Nanobody variants against an Alteromonadaceae transporter

Target transporter: MDIALFSSMVLFAFVMAGTPGPNNMLLTFSGANFGYKRSVPQMAGIPTGIATMILLMGLGLSWVFQQYPSLQWTLKILGSAYLLYLALRILRQSQLAKQQMAKPLSFFESLGFQYLNPKAWMMTSSAVASFALPGEAYWESIWALVLTFFLVNPVTGSIWVSFGKFIARWLSAPIARQRFNITMSFLTAGCVVLLWV

Starting nanobody (VHH): EVQLLESGGGEVQPGGSLRLSCAASGFTIEYVMMSWYRQAPGKQREWVSTIVKVGFIYYAESVKGRFTISRDNAKNTLYLQMSSLRAEDTAVYYCAKSLPEPYDFILTTITYWGQGTLVTVKP

The site comprised target helices around Q66, Q72, W121 and S125, a loop at L133 to E136, and the N-terminus. The binder's CDR3 lay against the helices, while CDR1, CDR2 and framework residues covered the rest. All structures and binding effects were computed, not measured, and may be mistaken. Numbering is sequential along each chain and follows no antibody scheme. Each candidate applied swaps to the incumbent, the best binder so far.

1. M33W+F105E replaced a methionine touching target P134 and a phenylalanine set among target Q72, L75, K76, P118 and W121. According to the prediction, this variant bound far worse than the incumbent. No reliable pose emerged. A charge in that largely nonpolar pocket may have been costly, but neither swap was tested alone.

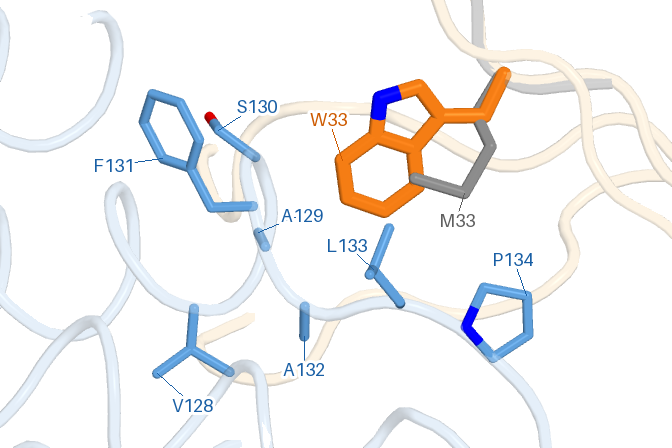
M33W overlaid on the incumbent's pose near target V128 to P134, with the old side chain gray, the new one orange and target residues blue. Only one of the repeated predictions is pictured each time, with dashes for its possible hydrogen bonds; the description keeps to bonds found in a majority of the models.

2. L107H changed a leucine that lay against target S125 and S126, its backbone hydrogen-bonded to S125. The variant's computed affinity was far lower than the incumbent's. Its placement was uncertain, and histidine was perhaps too polar to replace the leucine's packing.

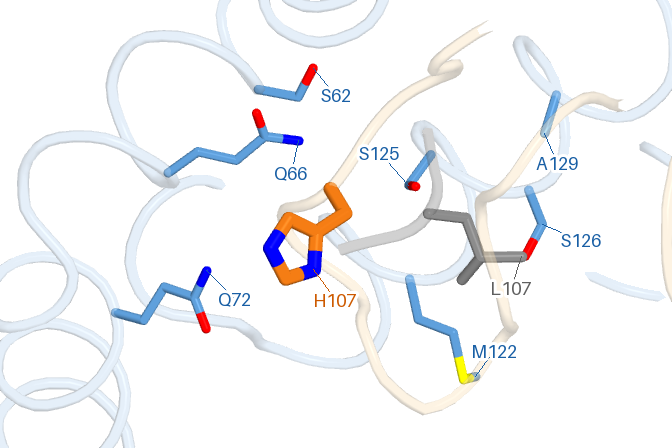
L107H beside target M122, S125, S126 and A129.

3. L107W+T109K altered the same leucine and a threonine hydrogen-bonded to the backbone of target A129. Predicted binding worsened sharply. Without a dependable structure, either the added bulk or the new charge could have been responsible.

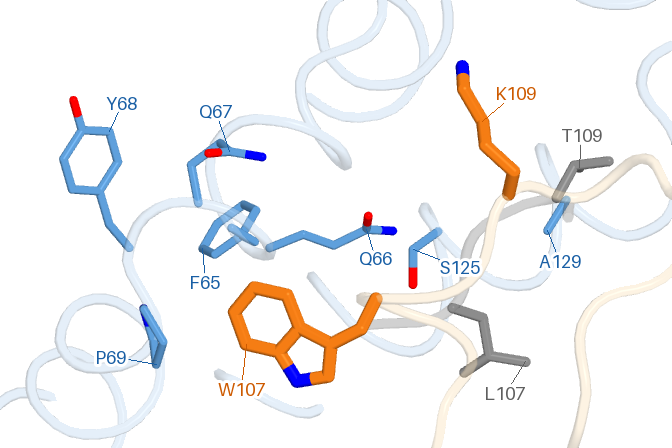
L107W+T109K overlaid on the incumbent's pose near target Q66, S125 and A129.

4. I106S removed an isoleucine nestled among target M57, S62, F65, Q72, W121 and S125. Had this swap been made, binding would be expected to suffer severely. No convincing complex formed, probably because a small polar serine could not fill that pocket.

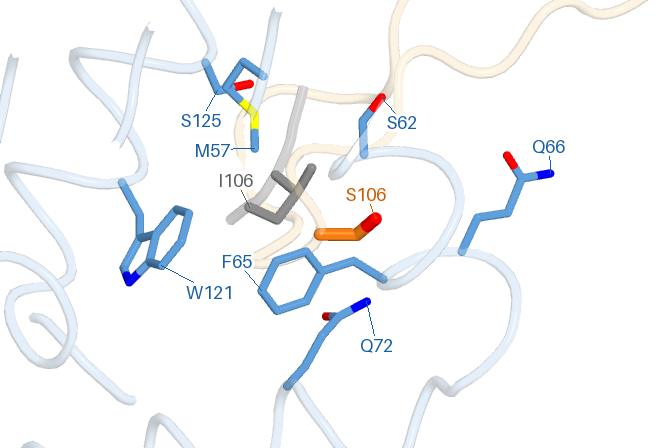
I106S among target M57, F65, Q72 and W121.

5. P100S replaced a proline resting on target A129 and S130. Modelled affinity fell steeply relative to the incumbent. The binder could not be placed reliably. The proline ring may have both supplied packing and held CDR3 in shape.

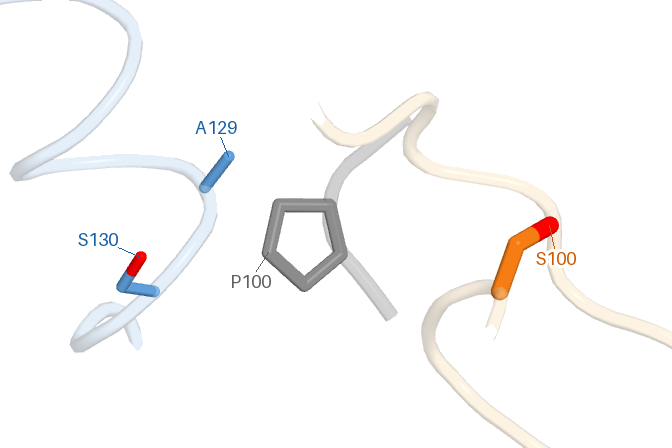
P100S overlaid on the incumbent's pose near target A129 and S130.

6. L107W alone replaced the leucine on target S125 and S126. The variant was predicted to bind better, and it became the incumbent. Tryptophan kept the same partners and backbone bond, while binder I106 lost contact with target M57. These contacts did not explain the gain, though a broader ring may have covered the helix better. The result also implicated T109K in the loss with candidate 3.

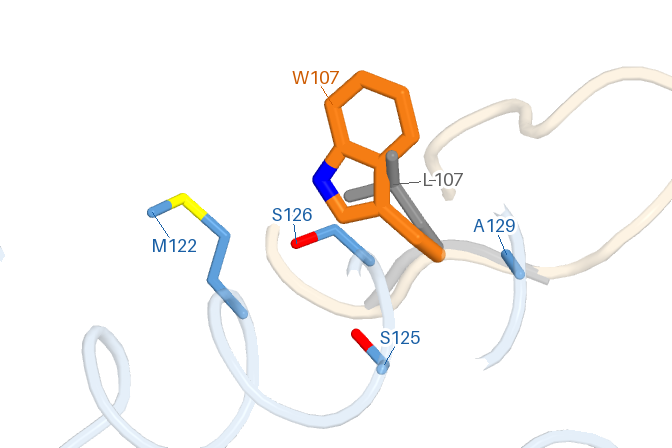
L107W beside target M122, S125, S126 and A129.

7. D104E+F105V lengthened an aspartate salt-bridged to target K76 and shrank the phenylalanine beside target P118 and W121. Predicted affinity was much lower than the incumbent's. No trustworthy pose was found. Valine may have left the pocket underfilled, although the glutamate's share was unknown.

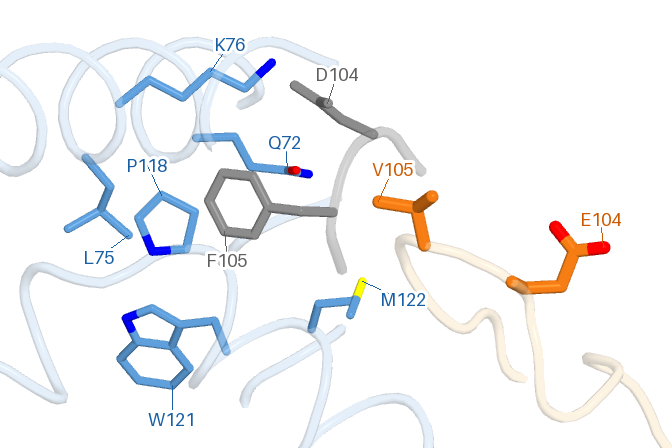
D104E+F105V overlaid on the incumbent's pose near target Q72, K76 and W121.

8. Y103F+F105L changed two residues whose backbones hydrogen-bonded to target Q72, the second also occupying the pocket by target W121. Binding worsened greatly in the computation, and the pose was unresolved. This was another loss involving removal of the ring at 105, which suggested a need for an aromatic there without isolating it.

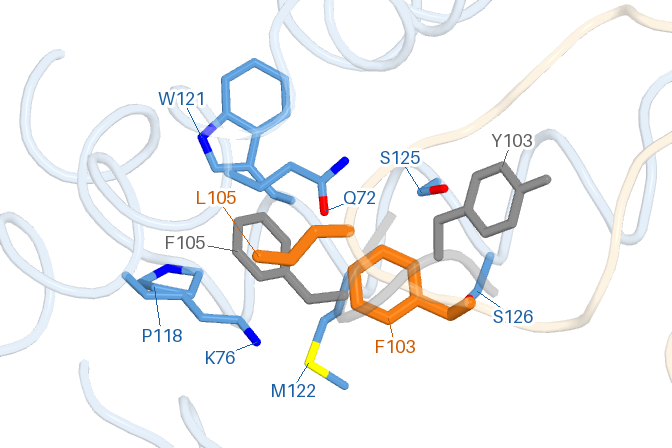
Y103F+F105L near target Q72, K76, P118 and W121.

9. Y58W+I106P replaced a tyrosine touching target L133 and the pocket isoleucine, whose backbone bonded to target Q72. If made, these swaps would be expected to compromise binding badly. No reliable contacts could be read. Proline lacks an amide hydrogen and may have distorted CDR3, but the larger ring at 58 could also have contributed.

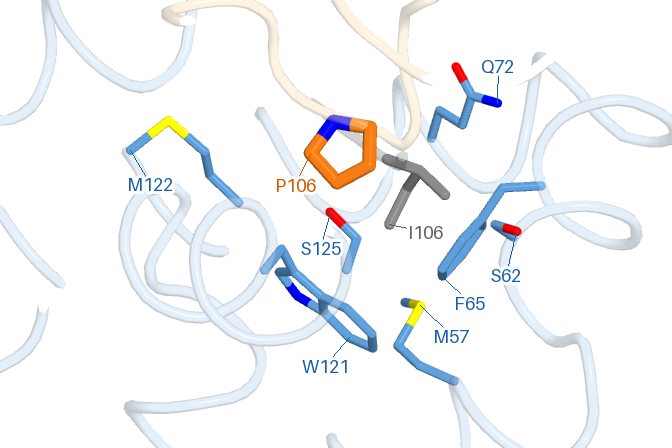
I106P among target S62, F65, Q72, W121 and S125.

10. W107P removed the tryptophan that covered target S125 and S126 and bonded to S125 through its backbone. Computed affinity decreased sharply from the incumbent's. The binder found no clear pose, plausibly because proline sacrificed both the broad packing surface and the backbone bond.

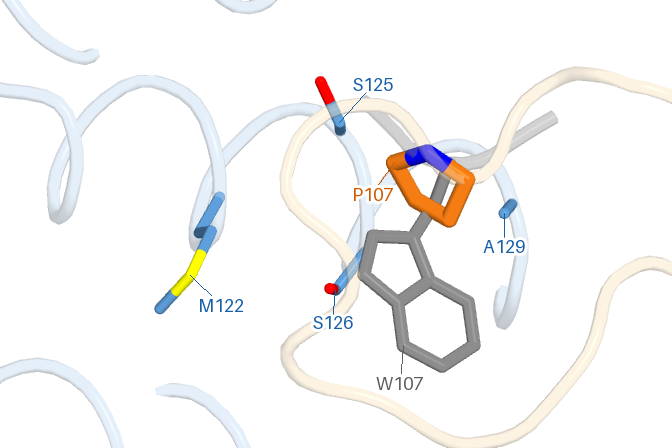
W107P beside target M122, S125, S126 and A129.

11. M33L exchanged the CDR1 methionine touching target P134. By prediction, the variant bound about as well as the incumbent, which stayed. Leucine touched the same proline, so a similarly sized nonpolar side chain apparently sufficed.

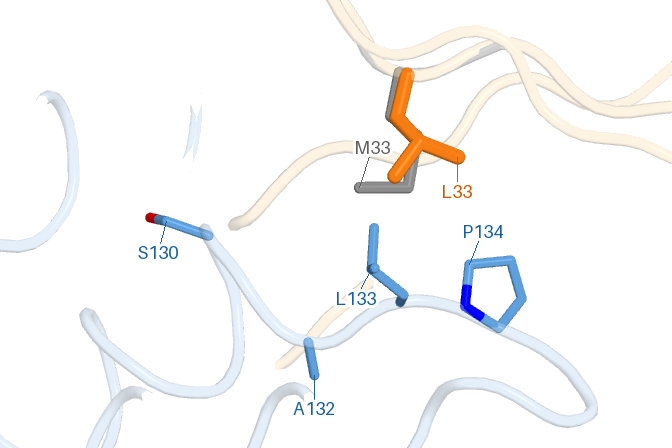
M33L near target L133 and P134.

12. T108V+T109Q replaced two threonines, hydrogen-bonded respectively to target Q66 and the backbone of target A129. Modelled affinity was higher than the incumbent's, and both swaps were carried forward. V108 lost its bond but still packed against Q66. Q109 lay against target A129 and bonded to the backbones of both A129 and A132, while binder Y58 gained a bond to target D2. Glutamine's longer reach may have helped, but the swaps were not separated.

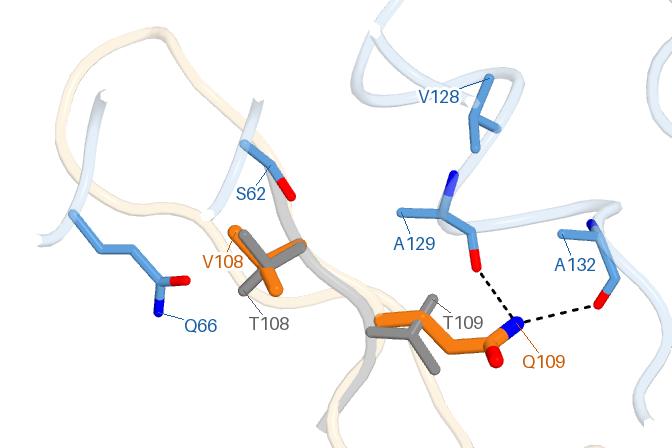
T108V+T109Q near target Q66, A129 and A132.

13. M33T+S35R changed the methionine on target P134 and a serine that only grazed it. Predicted binding worsened greatly. R35 now met P134, but T33 had no lasting contact. Binder T50 left P134, and binder Y58 and E61 lost their bonds to target D2 and E136. The bulky arginine may have pushed this face away, though T33 could have shared the blame.

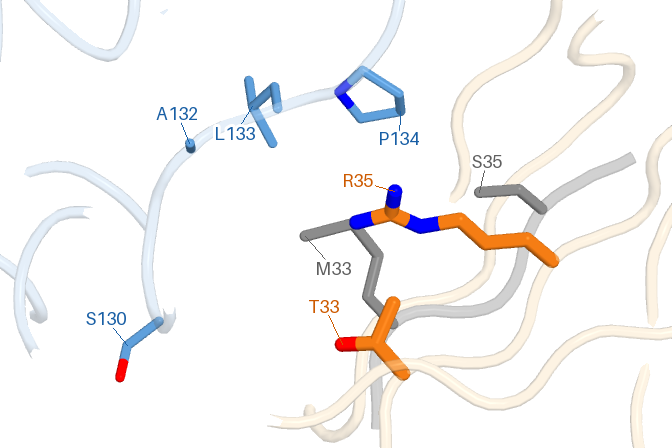
M33T+S35R near target A132, L133 and P134.

14. F56S replaced a CDR2 phenylalanine lying against target D2 and A4. The swap was expected to improve binding, and this candidate became the incumbent. S56 hydrogen-bonded to D2, while binder Y58 gave up its own bond there and met target L5. Binder V54 reached target A4. A small hydroxyl probably suited the aspartate better and let neighboring residues settle closer.

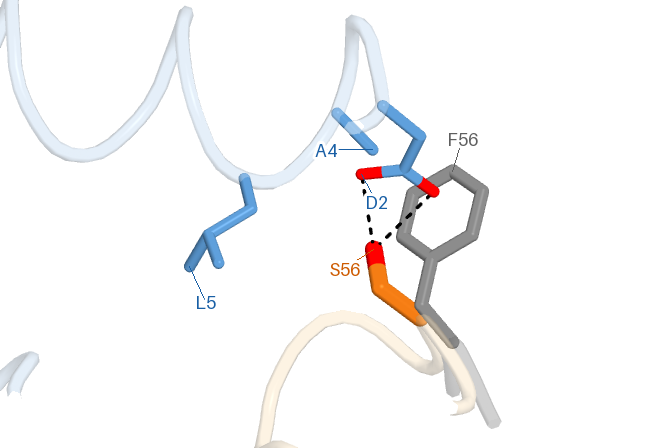
F56S beside target D2, A4 and L5.

15. Y59T+D104L changed a tyrosine that brushed target E136 and the aspartate that touched target Q72 and paired with K76. Predicted affinity was roughly maintained, and the incumbent stayed. T59 made no persistent contact, while L104 rested on target P69, Q72 and W73. The salt bridge appeared dispensable or offset by this packing.

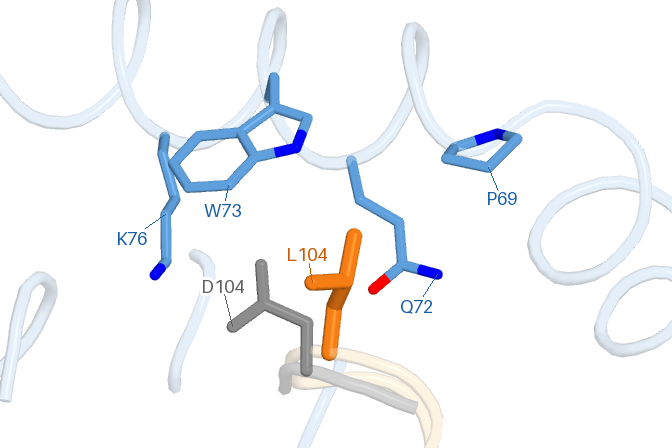
D104L near target P69, Q72, W73 and K76.

16. Y103Q+F105Y replaced the tyrosine on target Q66 and the phenylalanine in the pocket by target W121. The prediction put binding about level with the incumbent, so neither swap was kept. Q103 preserved the old contacts. Y105 bonded to the backbone of target Q72 and retained the pocket contacts except L75, while binder I106 lost target S125. Keeping an aromatic ring at 105 likely made the change tolerable.

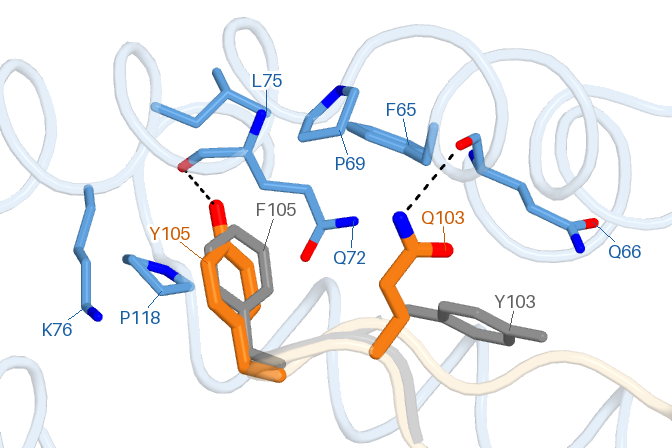
Y103Q+F105Y near target Q66, Q72, K76 and P118.

17. D104Y alone removed the aspartate paired with target K76. Computed affinity was about the same, and the incumbent remained. Y104 lay against target P69, Q72 and W73. Binder Y103 traded its bond to target Q72 for one to the Q66 backbone and touched P69, while binder F105 lost target L75 and K76. Gains and losses may have cancelled.

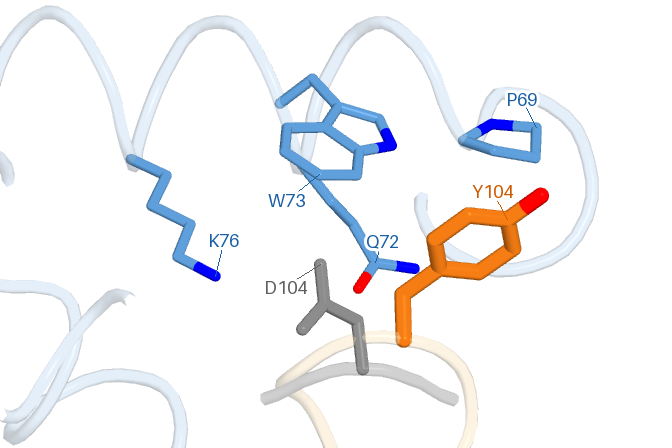
D104Y near target P69, Q72, W73 and K76.

18. Y103S+D104G trimmed the tyrosine on target Q66 and the aspartate bridging to target K76. Predicted binding roughly held, leaving the incumbent in place. S103 kept the backbone bond to target Q72, which G104 scarcely reached. Binder I106 lost packing against target Q72 and W121, as did binder W107 against target S125. The contacts did not explain this tolerance, but the side chains at 103 and 104 seemed to matter little.

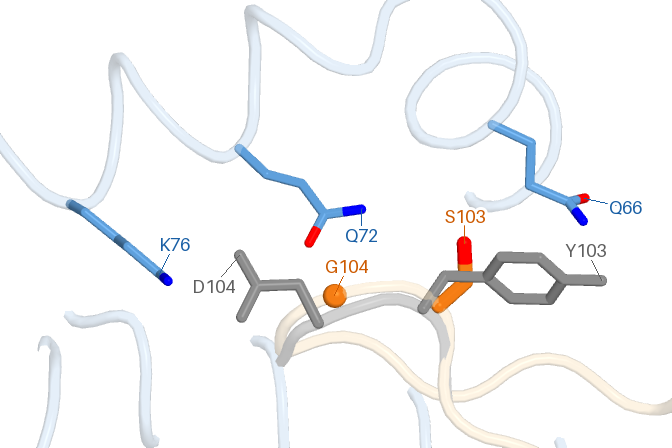
Y103S+D104G near target Q66, Q72 and K76.

The best design overall was candidate 14, carrying F56S+L107W+T108V+T109Q. It was predicted to bind far better than the start, with a confidently modelled interface.

Final sequence: EVQLLESGGGEVQPGGSLRLSCAASGFTIEYVMMSWYRQAPGKQREWVSTIVKVGSIYYAESVKGRFTISRDNAKNTLYLQMSSLRAEDTAVYYCAKSLPEPYDFIWVQITYWGQGTLVTVKP

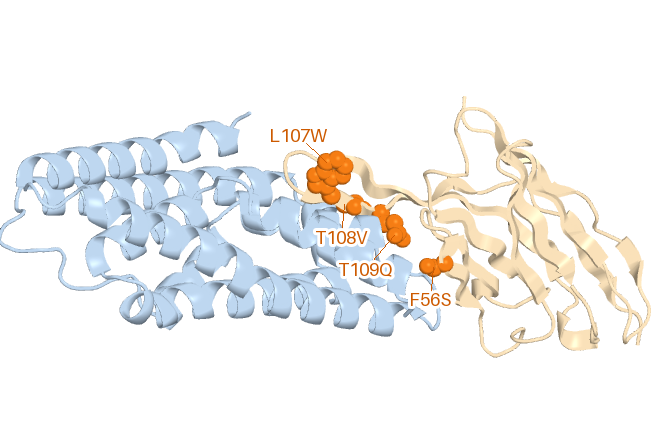
The final complex, with the target pale blue, the binder pale orange and the side chains changed from the start as orange spheres.

Against this target, the predictions favored a binder whose CDR3 packed closely against the helices: proline at 100, an aromatic at 105, isoleucine at 106 and tryptophan at 107, with backbone bonds to target Q72 and S125. Valine at 108 and glutamine at 109 were favored as a pair. Elsewhere, serine at 56 suited target D2, while binder W47, T50, Y58 and E61 held the target's L133 to E136 loop. Binder positions 103 and 104 accepted varied side chains.

The predictions argued against serine at 100 or 106, histidine or proline at 107, and lysine at 109. On evidence from paired swaps only, they also disfavored a nonaromatic residue at 105, proline at 106, and M33T+S35R beside target P134.